Client: How does a nanobody grip a site where aromatic and aliphatic side chains lie among charges, polar groups and exposed backbone? The target is a DUF6968 domain-containing protein from Hyphomicrobiales.

Target: MDQPFVSRTFVVGEQEVVCQFQRPVPRDHDYRCDCQIAFPSRKRAFHGFGIDEVQALLHAMQNAHADILVSDEYQNQGLMWLDMRELGLPLAGGLSTEDFLKSLRNSR

Starting nanobody: DVQLVESGGGLVQPGGSLRLSCAASGFIFILYEMGWFRQAPGKEREFIGAIGPGDGYTYYEVSEKGRFTISRDNSKNTLYLQMNSLRPEDTAVYYCAAGFGVRDDDNPDYWGQGTLVTVSS

Structure prediction before any mutation:
Amino acid sequence: MDQPFVSRTFVVGEQEVVCQFQRPVPRDHDYRCDCQIAFPSRKRAFHGFGIDEVQALLHAMQNAHADILVSDEYQNQGLMWLDMRELGLPLAGGLSTEDFLKSLRNSR
Amino acid sequence: DVQLVESGGGLVQPGGSLRLSCAASGFIFILYEMGWFRQAPGKEREFIGAIGPGDGYTYYEVSEKGRFTISRDNSKNTLYLQMNSLRPEDTAVYYCAAGFGVRDDDNPDYWGQGTLVTVSS
Repeated sequence: MDQPFVSRTFVVGEQEVVCQFQRPVPRDHDYRCDCQIAFPSRKRAFHGFGIDEVQALLHAMQNAHADILVSDEYQNQGLMWLDMRELGLPLAGGLSTEDFLKSLRNSR
Repeated sequence: DVQLVESGGGLVQPGGSLRLSCAASGFIFILYEMGWFRQAPGKEREFIGAIGPGDGYTYYEVSEKGRFTISRDNSKNTLYLQMNSLRPEDTAVYYCAAGFGVRDDDNPDYWGQGTLVTVSS
């Protein structure tokens, strides 16, 4: 029975995509933050690891954000947050969503 | 097409060292977490460790404490595994993997073909 620490809900058409993060938990030498994304027809699970709780959560959010941006729901079905294509999550290296998407198109 | 190609495997004596490389192409290397796995004959594939995108944070499965070091060179789209103090039980096929998180077997988006490491007299 997992009650999420923080979450965000995205919308694609009339369906929801729910992204949930668990409270970072300690390991011997760092922290792990678990994340789950519930897409309409599948679930994806991720982890973020970091030296402290903040870094672990940051890394989990970056991984979840990238996974959503490359998904069919985002690319082809109009996934949004609050009617915006900007999803309000971080990306690795401080990239903007625009730069990430431009790089993705150029790699194809 | 996405490709991950491992190299640097071979025969090495116990106590020796070996450096594996994983050359990546067909995706934006700097955006992906990269990881190393291995599979010994008759055993399940096991996670060794990973290195994140961005700040390059590294983490390892507990069992490999201190002998293995993961690094990446983003300018060359290459992932490395430095293995020291090798033992016969390190004999396995070593795989690299890429994803937005690689620790969970369901997470890696891409896998290499593997490179064999044999530790034997």

Consultant: It has to cover the greasy surfaces while giving partners to the polar groups it takes away from water. All structures and effects here come from computation, not from experiment. Numbering is sequential along each chain, with no antibody scheme.

Client: The starting design is our reference. Its F100, in CDR3, rests on the target's helical residues N63, A66 and V70. Does F to K at position 100 make this binder stickier?

Consultant: No, it is predicted to be far less sticky. No reliable pose emerges, so there are no contacts to interpret. A charged, flexible chain may be a poor substitute for the ring.

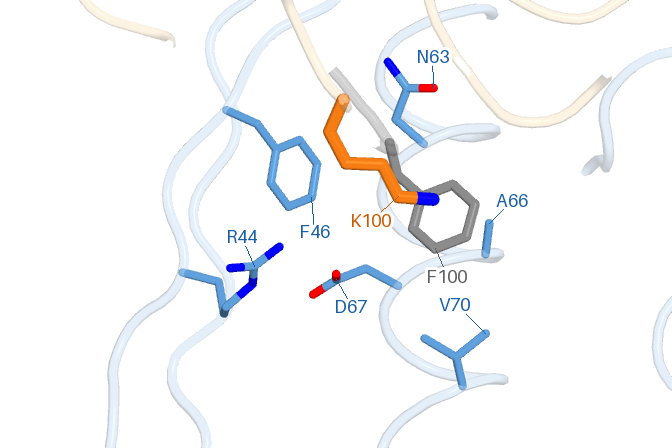
F to K at position 100, with the old side chain gray, the new one orange and target residues, including N63, A66 and V70, blue. These views use one predicted model apiece and draw its polar contacts as dashes; the discussion ignores those that don't recur across predictions.

Client: Is F to S at position 100, replacing the same ring on that helix, a gain or a loss for binding?

Consultant: A large predicted loss, again without a trustworthy pose. Serine is uncharged, which suggests that losing the broad nonpolar surface is damaging in itself.

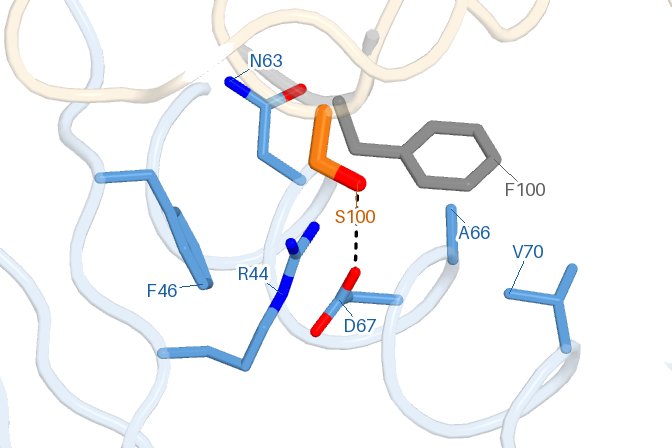
F to S at position 100, with target N63, A66 and V70.

Client: G52, in CDR2, has no lasting contact with the target. Would G to Y at position 52 compromise the binder's hold?

Consultant: Unlikely; the modelled hold tightens greatly, and this becomes the reference. Y52 lies against target F49 and H59 and hydrogen-bonds to the backbone of F49. Binder E33 gains a hydrogen bond to target N63, though binder N107 loses its contacts. The tyrosine probably fills space that glycine leaves empty while satisfying a backbone group on the target strand.

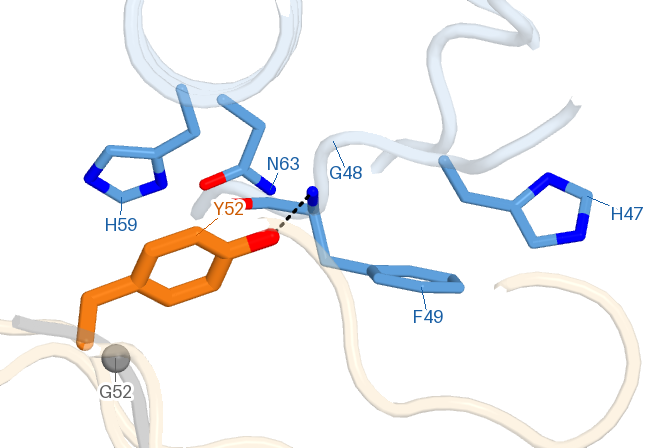
G to Y at position 52, with target F49, H59 and N63.

Client: Binder Y57 covers target D30, F49, G50, I51, Q55 and H59, and hydrogen-bonds to D30. Is Y to F at position 57 expected to enhance or reduce affinity?

Consultant: It is expected to do neither, so Y57 stays. Phenylalanine loses D30 but keeps the other partners, and the backbone of binder Y60 gains a hydrogen bond to target R27. The hydroxyl appears dispensable.

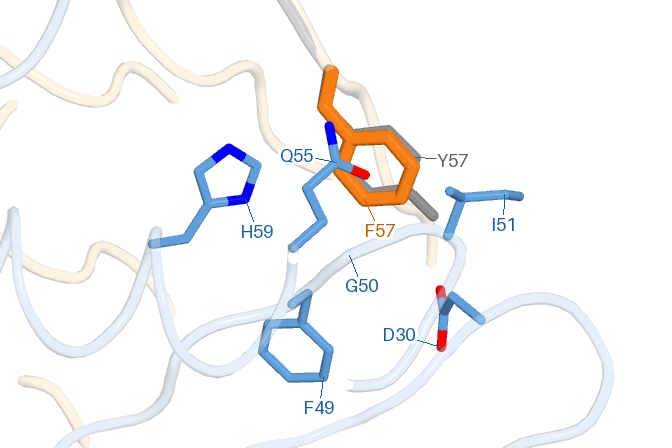
Y to F at position 57, with target D30, F49, I51 and H59.

Client: Binder Y52 touches target F49 and H59 and bonds to the strand's backbone. Does Y to L at position 52 make the binder stickier?

Consultant: No, much less sticky in the prediction. Leucine keeps only target H59, and binder Y57 and F100 also lose some packing. Being greasy is apparently insufficient without tyrosine's reach, ring or hydroxyl; this edit cannot separate the three.

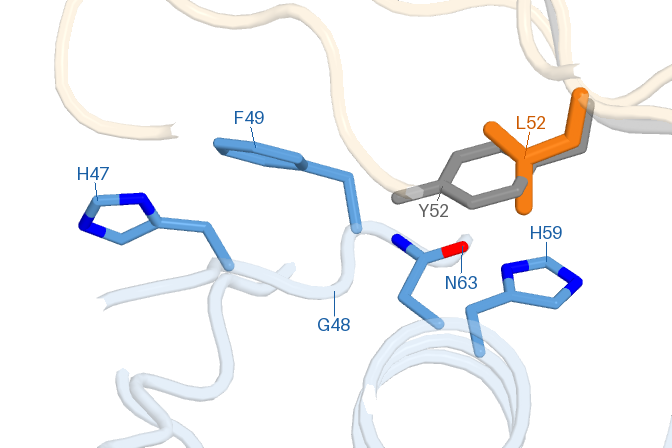
Y to L at position 52, with target F49 and H59.

Client: In the reference, binder F100 meets target N63, A66, D67 and V70. Is F to L at position 100 a gain or a loss?

Consultant: Seemingly a heavy loss of computed binding. Leucine reaches only target A66, and hydrogen bonds from binder E33 and D106 disappear. A smaller, branched side chain probably cannot span the helix as the ring does.

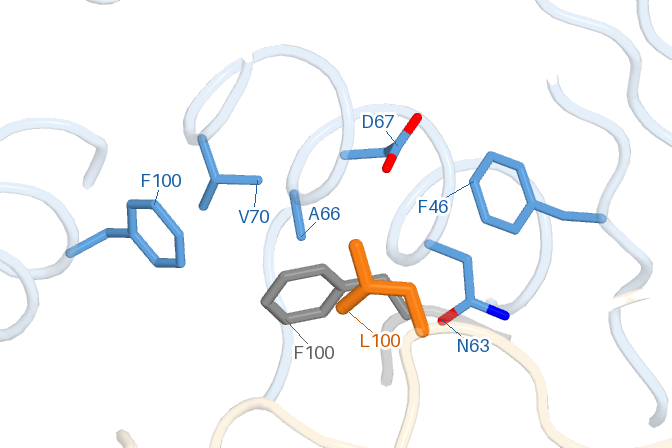
F to L at position 100, with target N63, A66, D67 and V70.

Client: Binder R103, in CDR3, leans on target F49 and sits near the like charge of target R27. Would R to Y at position 103 compromise the hold?

Consultant: Unlikely; the hold is predicted to tighten, and the edit joins the reference. Y103 contacts target H47 as well as F49. Binder Y60, D104 and N107 gain hydrogen bonds to target R27, H47 and A45 respectively, while binder D106 loses contacts and D55 some packing. Relief of repulsion and a ring suited to this aromatic strand may both contribute.

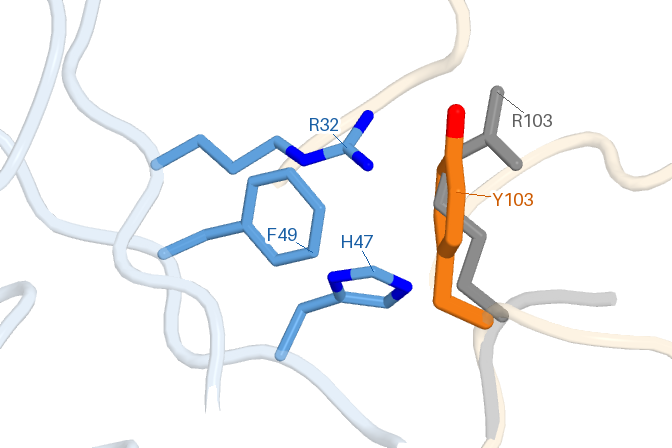
R to Y at position 103, with target R32, H47 and F49.

Client: Binder Y59, in CDR2, also touches target F49. Is Y to A at position 59 affinity-enhancing or affinity-reducing?

Consultant: It is expected to be reducing. Alanine still touches target F49, and binder F47 joins it there, but binder D104 loses its hydrogen bond. A methyl group presumably covers F49 less well than a ring.

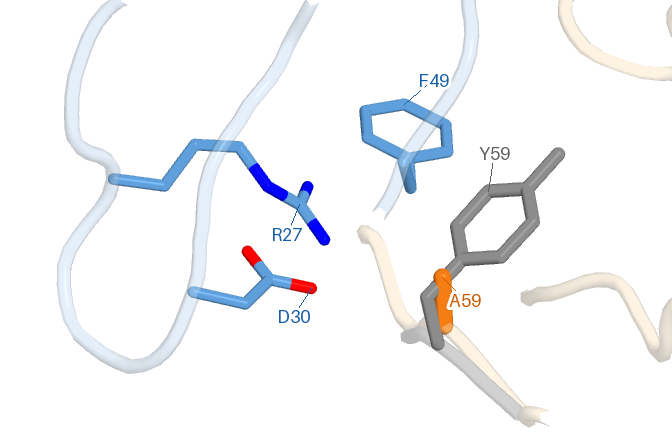
Y to A at position 59, with target R27, D30 and F49.

Client: Binder L31, in CDR1, sits against the target's own F100, on a helix. Does L to I at position 31 make the binder stickier?

Consultant: No, about equally sticky as modelled, so L31 stays. Isoleucine touches target F100, S103 and L104, while binder I28 slips off target S107. Either aliphatic shape seems acceptable.

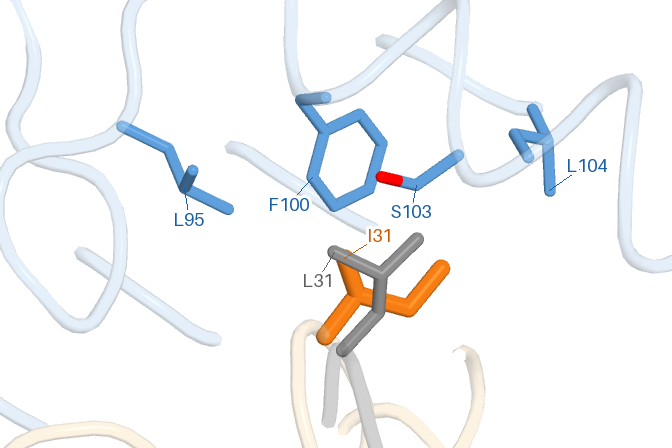
L to I at position 31, with target L95, F100, S103 and L104.

Client: Back at the binder tyrosine beside target F49, is Y to R at position 59 a gain or a loss?

Consultant: A large loss, by the prediction. Arginine still meets target F49 but brings positive charge near target R27, and binder Y60 and D104 lose their hydrogen bonds. A new salt bridge from binder D109 to target R44 does not compensate. Repulsion could explain why arginine fares worse than alanine.

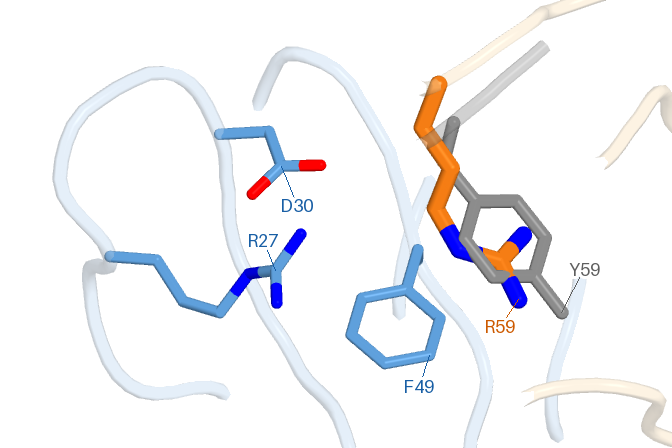
Y to R at position 59, with target R27, D30 and F49.

Client: Binder Y57 still bonds to target D30 and spreads over F49, G50, I51, Q55 and H59. Would Y to N at position 57 compromise the hold?

Consultant: Yes, the predicted hold weakens severely. Asparagine hydrogen-bonds to target Q55 and touches H59 but gives up the rest, and binder Y52 and D55 lose contacts too. Since phenylalanine is tolerated, the ring is probably what matters.

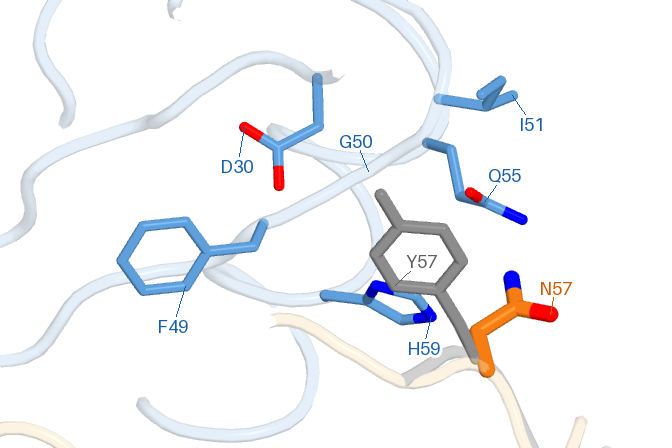
Y to N at position 57, with target F49, I51, Q55 and H59.

Client: Binder D104, in CDR3, hydrogen-bonds to target H47. Is D to I at position 104 expected to enhance or reduce affinity?

Consultant: It is expected to reduce it sharply. Isoleucine finds no stable partner, the binder shifts, and its E33 and Y60 lose their hydrogen bonds despite new packing elsewhere. Aspartate may help set the binder's orientation through a bond that a hydrocarbon cannot make.

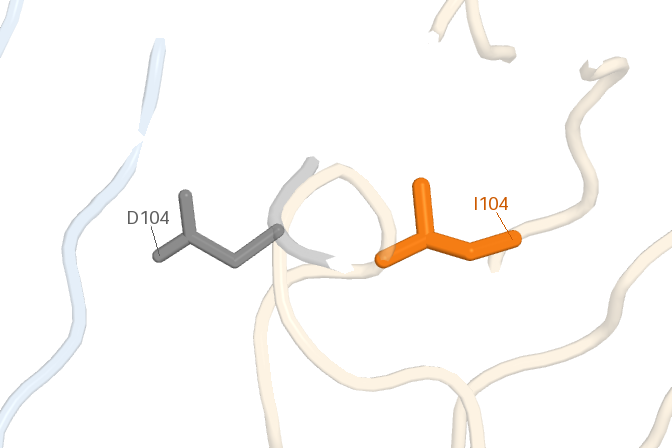
D to I at position 104, with the old binder laid onto the new pose.

Client: Binder I28, in CDR1, presses on target S103 and S107. Does I to A at position 28 make the binder stickier?

Consultant: Yes, it is predicted to be stickier, and A28 enters the reference. Alanine only grazes target S103, L104 and S107, but binder L31 now reaches S103 and L104, and the backbone of binder N107 hydrogen-bonds to target R44. Less bulk may let CDR1 settle better against the helix.

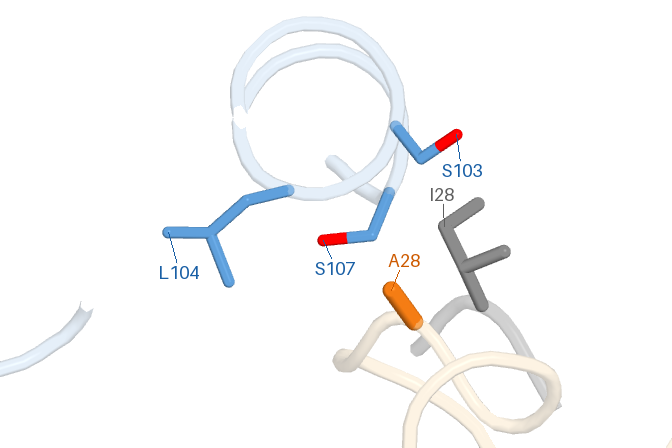
I to A at position 28, with target S103, L104 and S107.

Client: Next door, binder F27 just brushes target S107. Is F to I at position 27 a gain or a loss?

Consultant: Seemingly neither; computed binding is a wash, and F27 stays. Isoleucine makes the same glancing contact, though binder N107 loses its bond to target R44. This ring probably contributes little to the interface.

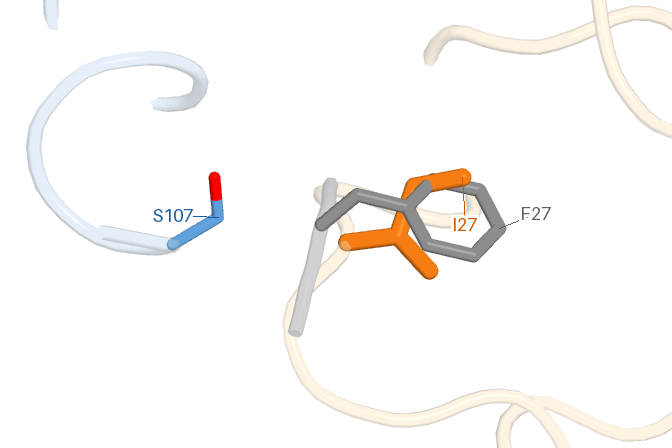
F to I at position 27, with target S107.

Client: Binder F100 now contacts target N63, A66, D67, V70 and F100. Would F to Q at position 100 compromise the hold?

Consultant: Yes, the modelled hold loosens. Glutamine retains only target A66 and D67, and binder N107 loses contact with target R44 and F46. As in the earlier rounds here, a broad hydrophobic ring seems the better fit.

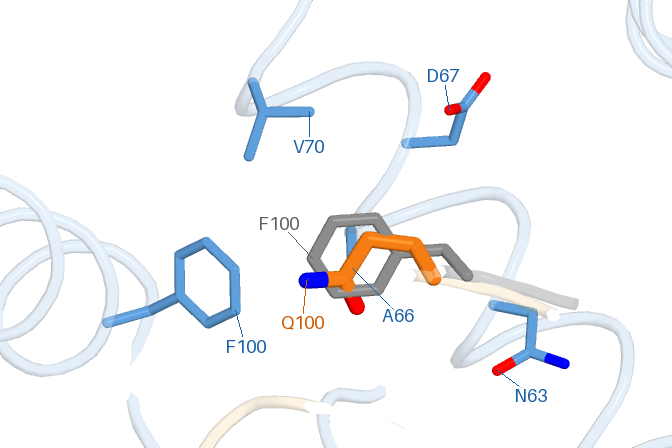
F to Q at binder position 100, with target N63, A66, D67, V70 and F100.

Client: Binder P108, in CDR3, has no consistent target contact. Is P to V at position 108 affinity-enhancing or affinity-reducing?

Consultant: It is expected to be reducing. Valine has no consistent contact either, so direct packing does not explain it. Binder D104 and N107 lose hydrogen bonds to target H47 and R44, hinting that proline's rigidity positions the loop.

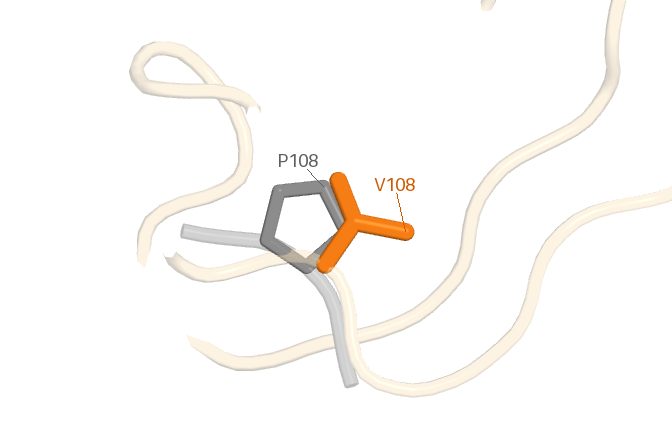
P to V at position 108 of the binder.

Client: Binder M34, in CDR1, also lacks a steady partner on the target. Does M to V at position 34 make the binder stickier?

Consultant: No, it is predicted to be about equally sticky, and M34 stays. Valine likewise finds no partner, and the bond from binder N107 to target R44 disappears without evident cost.

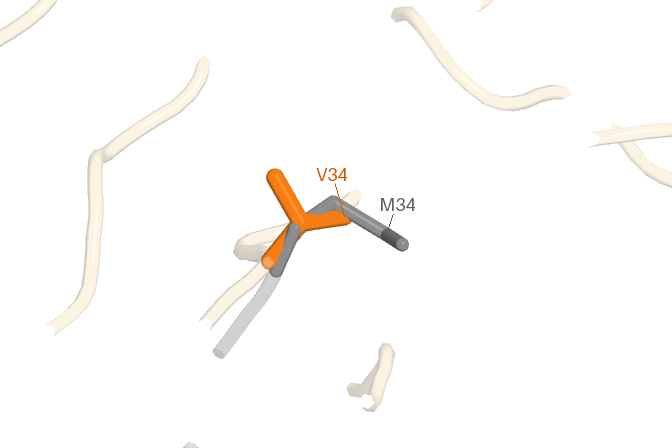
M to V at position 34 of the binder.

Client: Binder I30, in the same loop, does not steadily engage the target. Is I to S at position 30 a gain or a loss?

Consultant: Neither, in the prediction, so the reference stands. Serine adds no contact and disturbs none, suggesting that the interface asks little of this side chain.

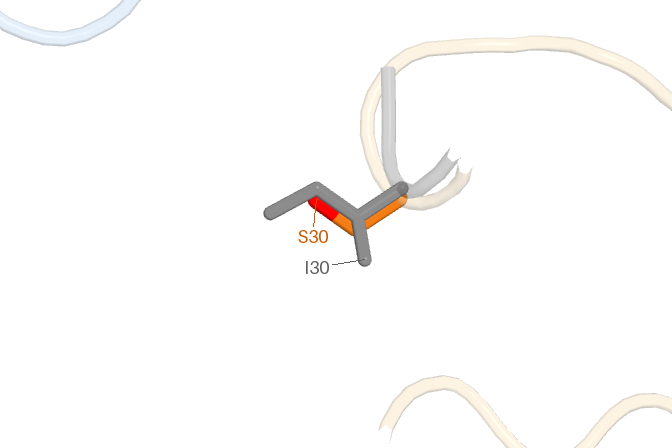
I to S at position 30 of the binder.

Client: Which design comes out best overall?

Consultant: The one combining G to Y at position 52, R to Y at position 103 and I to A at position 28. Its predicted binding is far better than the starting design's, and its interface is modelled with confidence.

Best design: DVQLVESGGGLVQPGGSLRLSCAASGFAFILYEMGWFRQAPGKEREFIGAIYPGDGYTYYEVSEKGRFTISRDNSKNTLYLQMNSLRPEDTAVYYCAAGFGVYDDDNPDYWGQGTLVTVSS

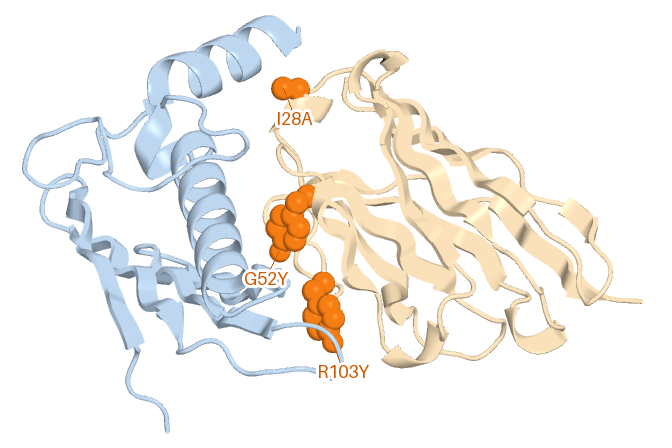
The whole final complex, with the target pale blue, the binder pale orange and side chains that differ from the start as orange spheres.

Client: What does this target want from a binder?

Consultant: The predictions favor aromatic rings gathered around target F49, from binder positions 52, 57, 59 and 103. Tyrosine at 52 also bonds to the target backbone, whereas phenylalanine serves equally well at 57. They favor phenylalanine at binder position 100 to span the helix from target N63 to V70, and a small residue at 28 with leucine or isoleucine at 31 against the helix carrying target S103.

Around that packing, the favored design keeps hydrogen bonds from binder E33, D55, D104 and N107, of which only D104 is tested directly, and retains proline at 108. Binder positions 27, 30 and 34 tolerate the edits tried. The predictions argue against positive charge near target R27, a hydrophobic replacement for binder D104, and giving up the rings at binder positions 52, 57, 59 and 100.